The starting design was a helical minibinder with a short pair of strands, one of which ran alongside a strand of its target, a DUF1259 domain-containing protein from Planococcaceae.

Target: MKGLDKAMHTASLKTAAEKISFLLDAEIERTDGLWQIRKQRLVKNSENTFCMMNFSVEVGPFDENGIAVNKASVFLLPEELPHFTSALWRHPISFPTNFSQSQTVEQHLYCLHLESKEPPEDFVERLAGALQIILE

Starting binder: PSREEILRRAEEISKKLEKKIIEEGIKTPEDSLILLAKEMGIEVPSISPGGIFLIMPDEQEELVKETWKRLKKFLRRLRQ

Structure prediction before any mutation:
Amino acid sequence: MKGLDKAMHTASLKTAAEKISFLLDAEIERTDGLWQIRKQRLVKNSENTFCMMNFSVEVGPFDENGIAVNKASVFLLPEELPHFTSALWRHPISFPTNFSQSQTVEQHLYCLHLESKEPPEDFVERLAGALQIILE
Amino acid sequence: PSREEILRRAEEISKKLEKKIIEEGIKTPEDSLILLAKEMGIEVPSISPGGIFLIMPDEQEELVKETWKRLKKFLRRLRQ
């Protein structure tokens, strides 16, 4: 029974990785038990200037129940921050009590830092939803 | 320009840039975008850790996006 449970847990992680990759339209790099995604957005700001901005997601380590430590860094234009933040907090998937959010300001950009312990599918679904709102 | 022409030009420019990326040992998306801007005559007034700002004419927007899409795929292939 234990071997079957471990095999099913591994298959569940594969499914989670596939979902996360789909939601973010990105490939996962696996290093030392961590899943890492790095992606760029090319957006036009309110002054009609284009900016290539980074975001990254790191998932892991996992526990036996599929809960992971999730971290994201999202660079945002000032005009994007209110809409992105609102989308995060209004998302149907509620934040766990361990969710944290902070931000830093660099020149004309904000970097939003997010962290939680929850199923990474939930973390990423919320994140992808917020990203989709500001891409419009 | 037609969509077909934009895609053809994006392919040409991306292939030229791929050669330069290899020749110059460029390893980051940031440096690749700067190289793209130089090749296409696009002004880069500001560079920061989180973003690179570009000033480009509206008529070049689609071409730049298509060229960049191809370069990102190339960079992923290089790093595997």

Binder residues G50, I52 and L54 made backbone hydrogen bonds with the target's N54, M52 and F50, respectively. Around this pairing, the binder's second and third helices helped cover the target's M52, and its D58 and E61 formed salt bridges with target K44. All structures and binding outcomes here came from computational prediction, not measurement.

Round 1 tried S48->T/G50->E. In the binder's first strand, S48 had grazed target Q107 and L109, while G50, in the following loop, bonded to target N54. Predicted affinity was lower, and the variant could not be placed reliably. Glycine permits backbone angles that other residues resist, so the loop may have been strained.

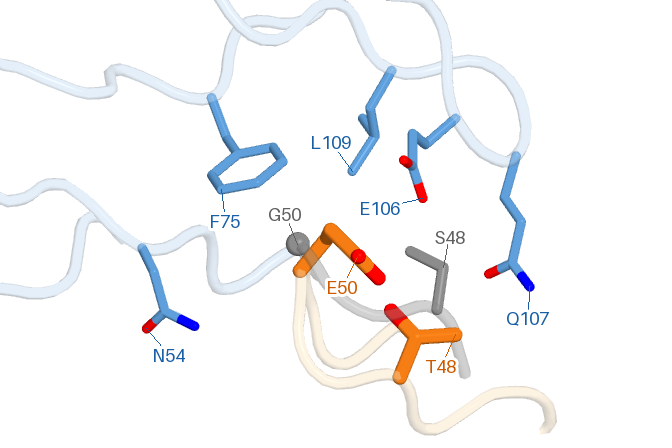
G50->E and S48->T near target N54, Q107 and L109, with old side chains gray, new ones orange and target residues blue. Only one of the repeated predictions is pictured each time, with dashes for its possible hydrogen bonds; the text follows the consensus of the predictions, so the two can differ.

Round 2, G50->F/L54->F, changed the same glycine along with the second-strand leucine that lay against target F50. The result was expected to be a weaker binder than the incumbent, still the starting design. Its docking was uncertain, and either ring could have crowded the strand pairing.

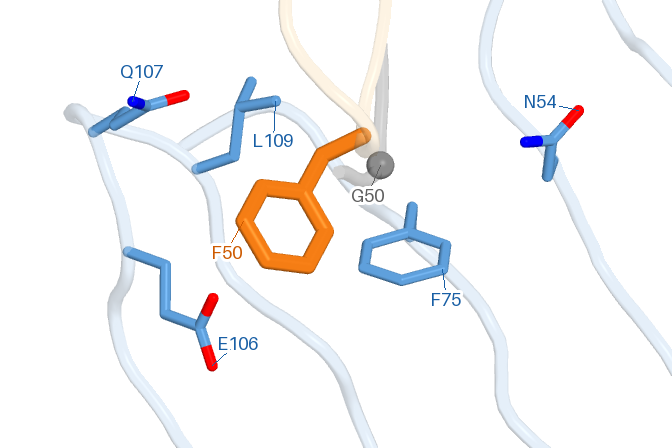
G50->F with target N54, F75 and E106.

Round 3 made E30->H/I52->K, replacing a helix residue and a strand residue that both touched target M52. Predicted affinity fell sharply, and no dependable binding mode emerged. A charged lysine would plausibly be a poor cover for methionine, though the histidine may have contributed.

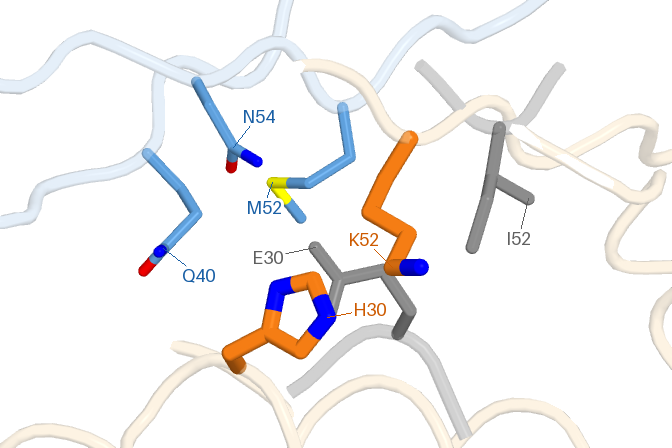
I52->K and E30->H around target Q40, M52 and N54.

Those two neighbours of target M52 changed again in round 4, with E30->P/I52->V. This variant was expected to bind more weakly, and its position was unresolved. Proline can disturb a helix and valine has less reach than isoleucine, so either might have loosened the patch.

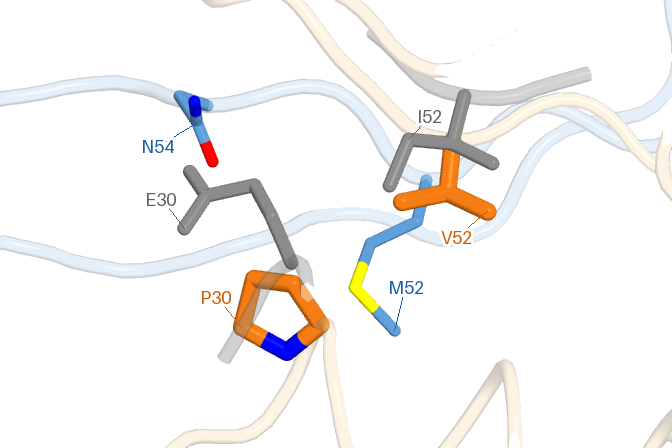
I52->V and E30->P beside target M52 and N54.

Round 5 combined S48->Y/L54->F, at the serine skimming target Q107 and L109 and the leucine on target F50. Predicted affinity was essentially unchanged. The tyrosine met target Q107 and H108, hydrogen-bonding to the latter, and the phenylalanine kept the backbone pairing while touching target L42 and F50. Binder D58 also gained a hydrogen bond to target N48. The ring's apparent fit here cast suspicion on the glycine edit in round 2.

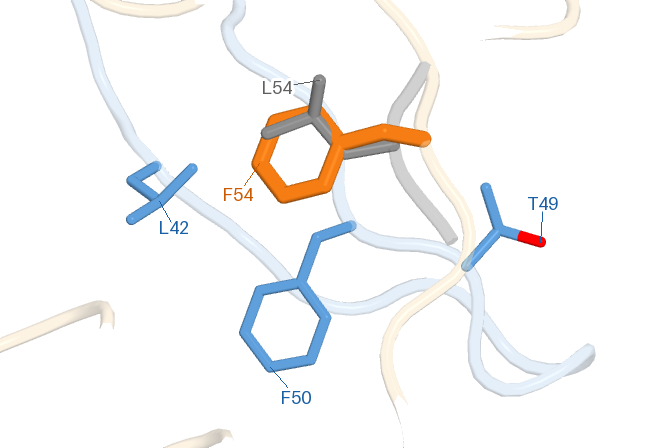
L54->F among target L42, T49 and F50.

In round 6 the edits were F53->H/E61->N. The strand residue F53 had rested on target T49, C51 and L109, and the third-helix E61 on target F50 and K44. A weaker binder was predicted, with no clear placement. Asparagine cannot form a salt bridge, but that loss could not be separated from the change of ring.

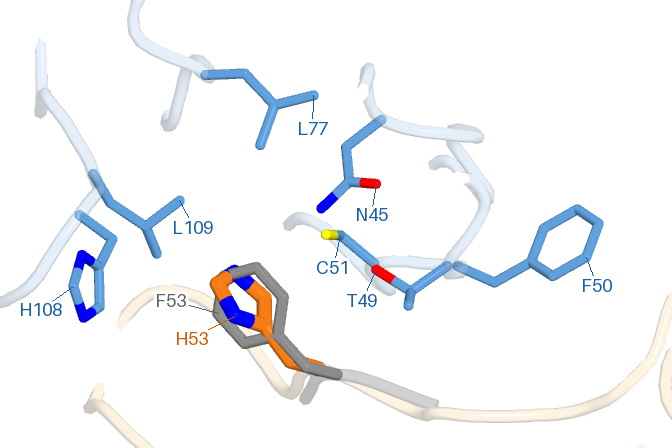
F53->H near target T49, C51 and L109.

Round 7, G50->N/E61->R, altered the glycine bonded to target N54 and the glutamate paired with target K44. Predicted affinity dropped, and the complex was poorly defined. Arginine may have repelled the lysine, and even asparagine, often a fair substitute for glycine in turns, may not have suited the loop.

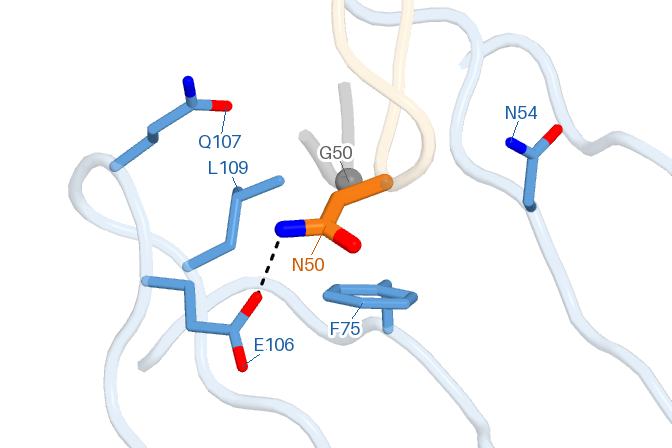
G50->N with target N54, F75 and E106.

Round 8 applied F53->Y/L54->E to adjacent strand residues, the first contacting target T49, C51 and L109, the second target F50. The design was expected to be a much weaker binder. No trustworthy pose was found, but placing a carboxylate against the target's aromatic ring seemed a likely cost.

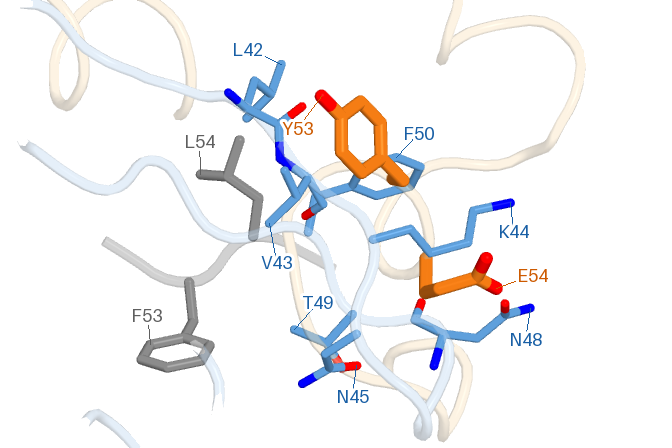
F53->Y and L54->E, laid onto the earlier design's pose, near target L42, T49 and F50.

Round 9 used G50->F/L54->S, at the residues paired with target N54 and F50. Predicted affinity was far lower, and the binder had no settled position. Only serine in place of phenylalanine distinguished this from the milder loss in round 2, suggesting that binder position 54 needed hydrophobic bulk.

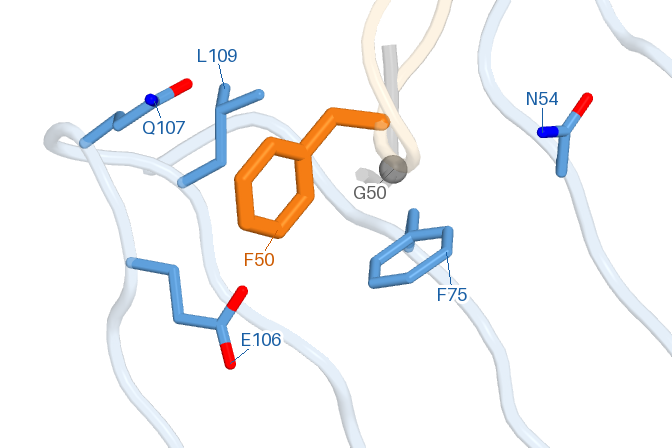
G50->F beside target N54, F75 and Q107.

Round 10 introduced two acids, G50->D/F53->E, where the binder had bonded to target N54 and covered target T49, C51 and L109. The model pointed to weaker binding and left the interface uncertain. Every replacement of G50 had now accompanied a predicted loss, although none was tested alone.

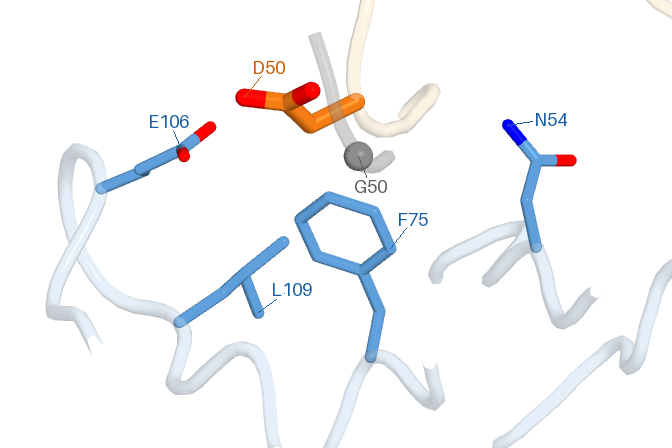
G50->D near target N54, E106 and L109.

Round 11 turned to the first strand with S46->L/I47->K. S46 had no consistent partner, and I47 only brushed target Q107. Predicted affinity stayed about level. The leucine reached target Q107 and H108, the lysine remained marginal, and binder D58 again hydrogen-bonded to target N48. As in round 5, extra contact at this rim seemed to add little.

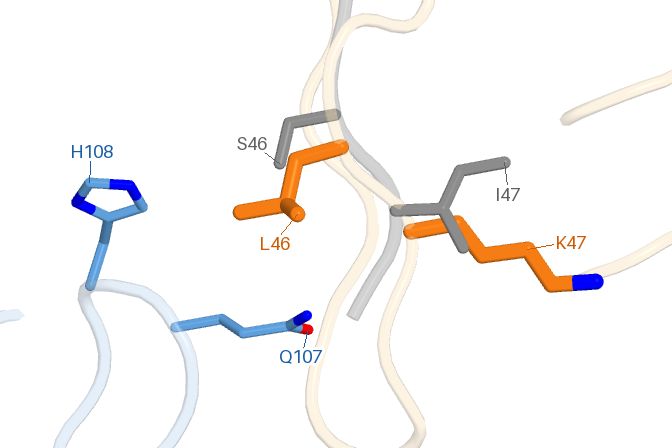
S46->L and I47->K next to target Q107 and H108.

For round 12, F53->M/L54->S replaced the ring over target T49, C51 and L109 and the leucine against target F50. The variant was expected to be a weaker binder, and its orientation was doubtful. Serine again offered little to cover the target's phenylalanine, the probable liability.

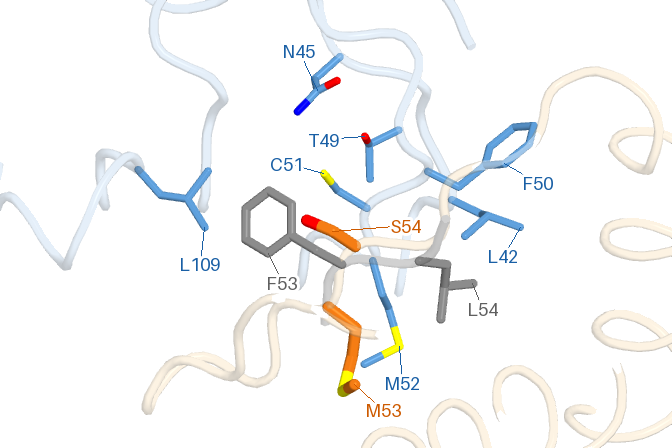
F53->M and L54->S near target F50, C51 and L109.

Round 13 tested P45->K/W68->F. The first-strand proline had no regular target contact, while the third-helix tryptophan leaned on target M52. Predicted affinity was much higher, and this became the incumbent. The lysine found no steady partner, but the phenylalanine touched both target Q40 and M52. Binder E30 gained a salt bridge to target R38, I55 took over from F53 against target T49, and D58 hydrogen-bonded through its backbone to target N48, while E61 lost its salt bridge. The smaller ring may have let the helices settle, or removing proline may have relaxed the strand.

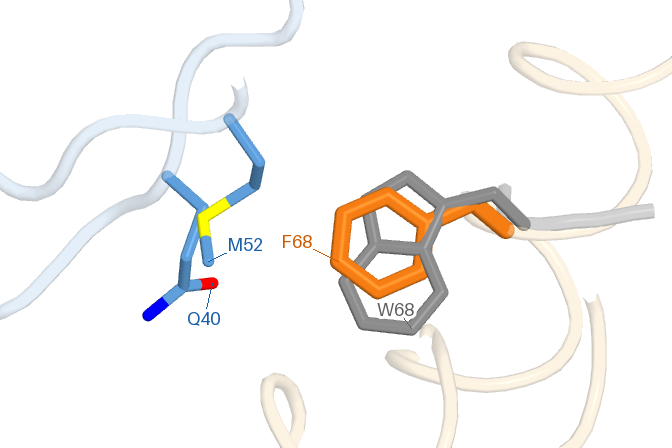
W68->F against target Q40 and M52.

Round 14 made M56->V/P57->Y in the loop after the second strand. In the new incumbent, M56 lay on target F50 and shared a backbone hydrogen bond with target N48, and P57 lightly touched both. A much weaker binder was predicted, without a credible docked structure. Losing either methionine's reach or proline's rigidity could have unsettled this end of the pairing.

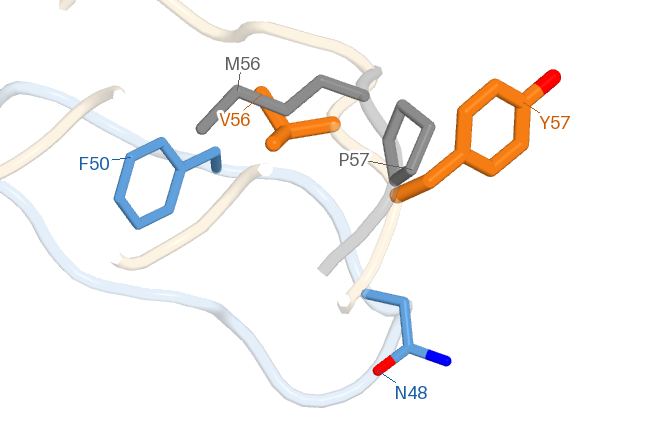
M56->V and P57->Y beside target N48 and F50.

Round 15, L33->Q/F53->I, changed a second-helix leucine on target M52 and the ring on target C51 and L109. Predicted affinity declined. The glutamine still met target M52, and the isoleucine kept only target C51. Binder D58 gained contact with target F50, but P29 left target Q40 and E30 left target R38 and M52. A polar residue at 33 may have loosened that helix's hold.

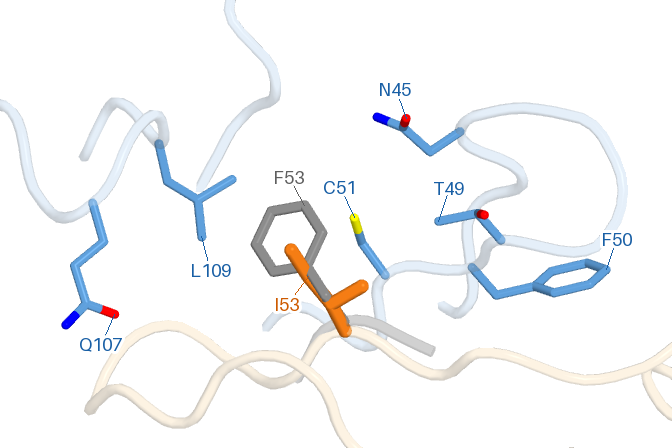
F53->I near target T49, C51 and L109.

In round 16, L54->R/M56->F replaced the residues whose backbones paired with target F50 and N48. The variant was expected to bind far more weakly and could not be positioned with confidence. Arginine fitted the pattern of polar residues faring badly at 54, though the new ring at 56 might also have clashed.

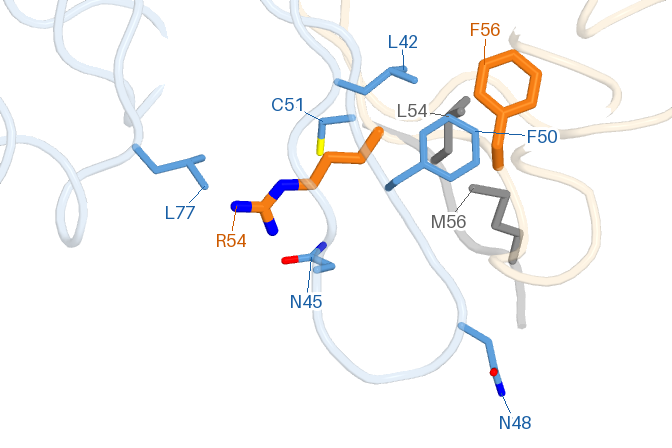
L54->R and M56->F around target L42, N48 and F50.

Round 17 paired I52->V/K72->E, at the isoleucine on target M52 and a third-helix lysine just reaching target Q40. Predicted affinity was much lower. Both new residues kept those contacts, yet the interface largely reverted: binder F53 and E61 regained their earlier interactions, while the gains E30, I55 and D58 made in round 13 disappeared. The shorter side chain or the reversed charge may have shifted the seating, but the contacts did not show which.

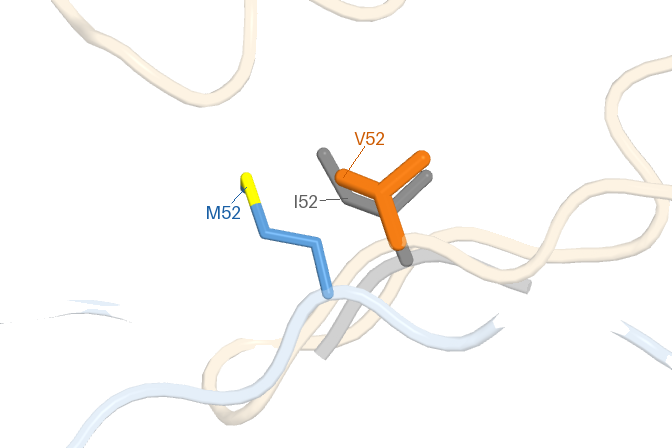
I52->V against target M52.

Round 18 brought G51->A/F53->E into the second strand. G51 had been in faint contact with target C51, M52, M53 and L109, and F53 had rested on target C51 and L109. This design was expected to be a stronger binder and became the incumbent. The alanine reached target F75, the glutamate lay against target T49, and binder K72 hydrogen-bonded to the backbone of target Q40. The added methyl may have filled a small gap and steadied the strand. Neither edit was isolated, but the ring at 53 was evidently dispensable in this setting.

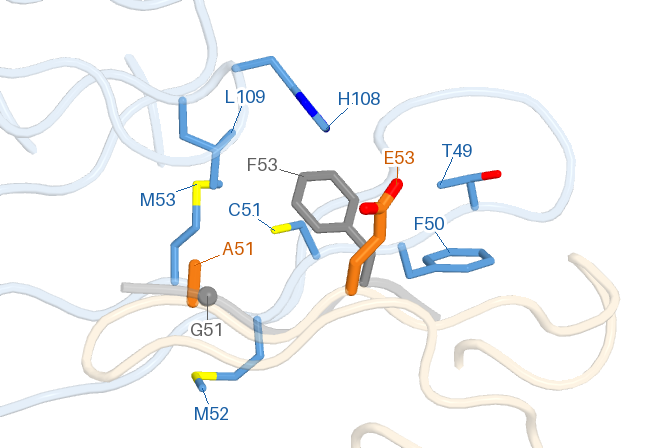
F53->E and G51->A near target T49, C51, M53 and L109.

Round 19 tried A51->G/M56->K, removing the methyl on target F75 and the methionine on target F50. Predicted affinity fell steeply. The glycine no longer reached target F75, while the lysine preserved the contacts with target N48 and F50. Binder P49 picked up target N54 and E106, and E53 bonded to target N45, but D58 lost its hold on target N48. The missing methyl, the charge beside the target's ring, or both could have been responsible.

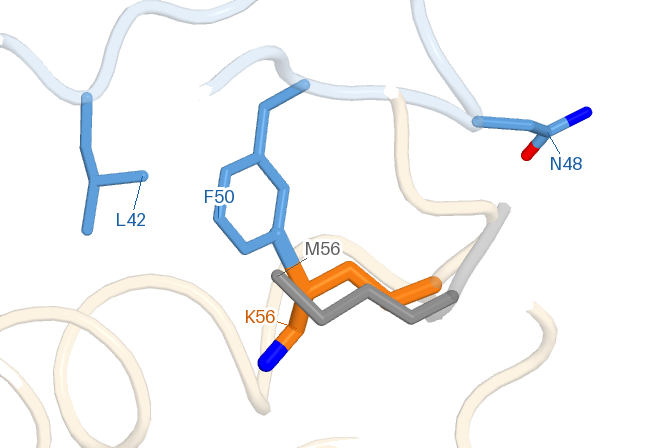
M56->K beside target L42, N48 and F50.

The best design overall was therefore that of round 18, carrying P45->K/G51->A/F53->E/W68->F. It was expected to be a much stronger binder than the start, and its interface was modelled with confidence.

Final binder: PSREEILRRAEEISKKLEKKIIEEGIKTPEDSLILLAKEMGIEVKSISPGAIELIMPDEQEELVKETFKRLKKFLRRLRQ

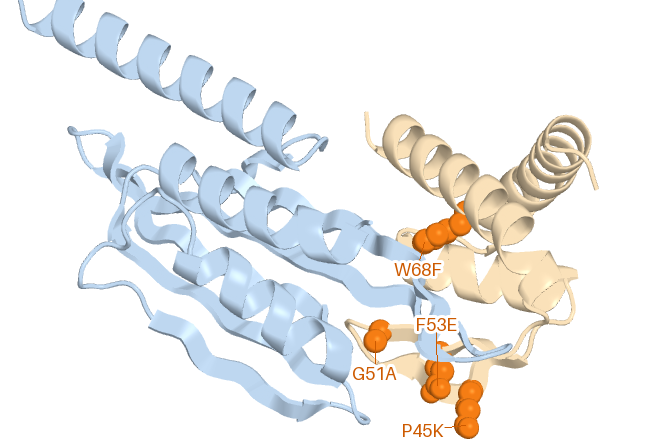
The final complex, with the target pale blue, the binder pale orange and side chains that differ from the start as orange spheres.

Against this target, the predictions favored a strand pairing running from binder G50 to M56, along the target from N54 to N48. They favored glycine at binder position 50, alanine at 51 toward target F75, isoleucine at 52 over target M52, leucine or phenylalanine at 54, and methionine at 56 on target F50. Glutamate was accommodated at 53 alongside A51. In the best model, binder L33 and F68 completed the hydrophobic cover of target M52, and V64 and K65 met target L42. Polar contacts framed that core: binder E30 with target R38, D58 with target K44 and N48, and K72 with the backbone of target Q40.

The predictions disfavored variants that replaced binder G50, shortened or charged I52, put polar residues at 33 or 54, or exchanged M56, and they gave no net reward for added contact near target Q107 and H108. Because the edits came in pairs, these preferences were inferences, firmest for hydrophobic bulk at binder position 54.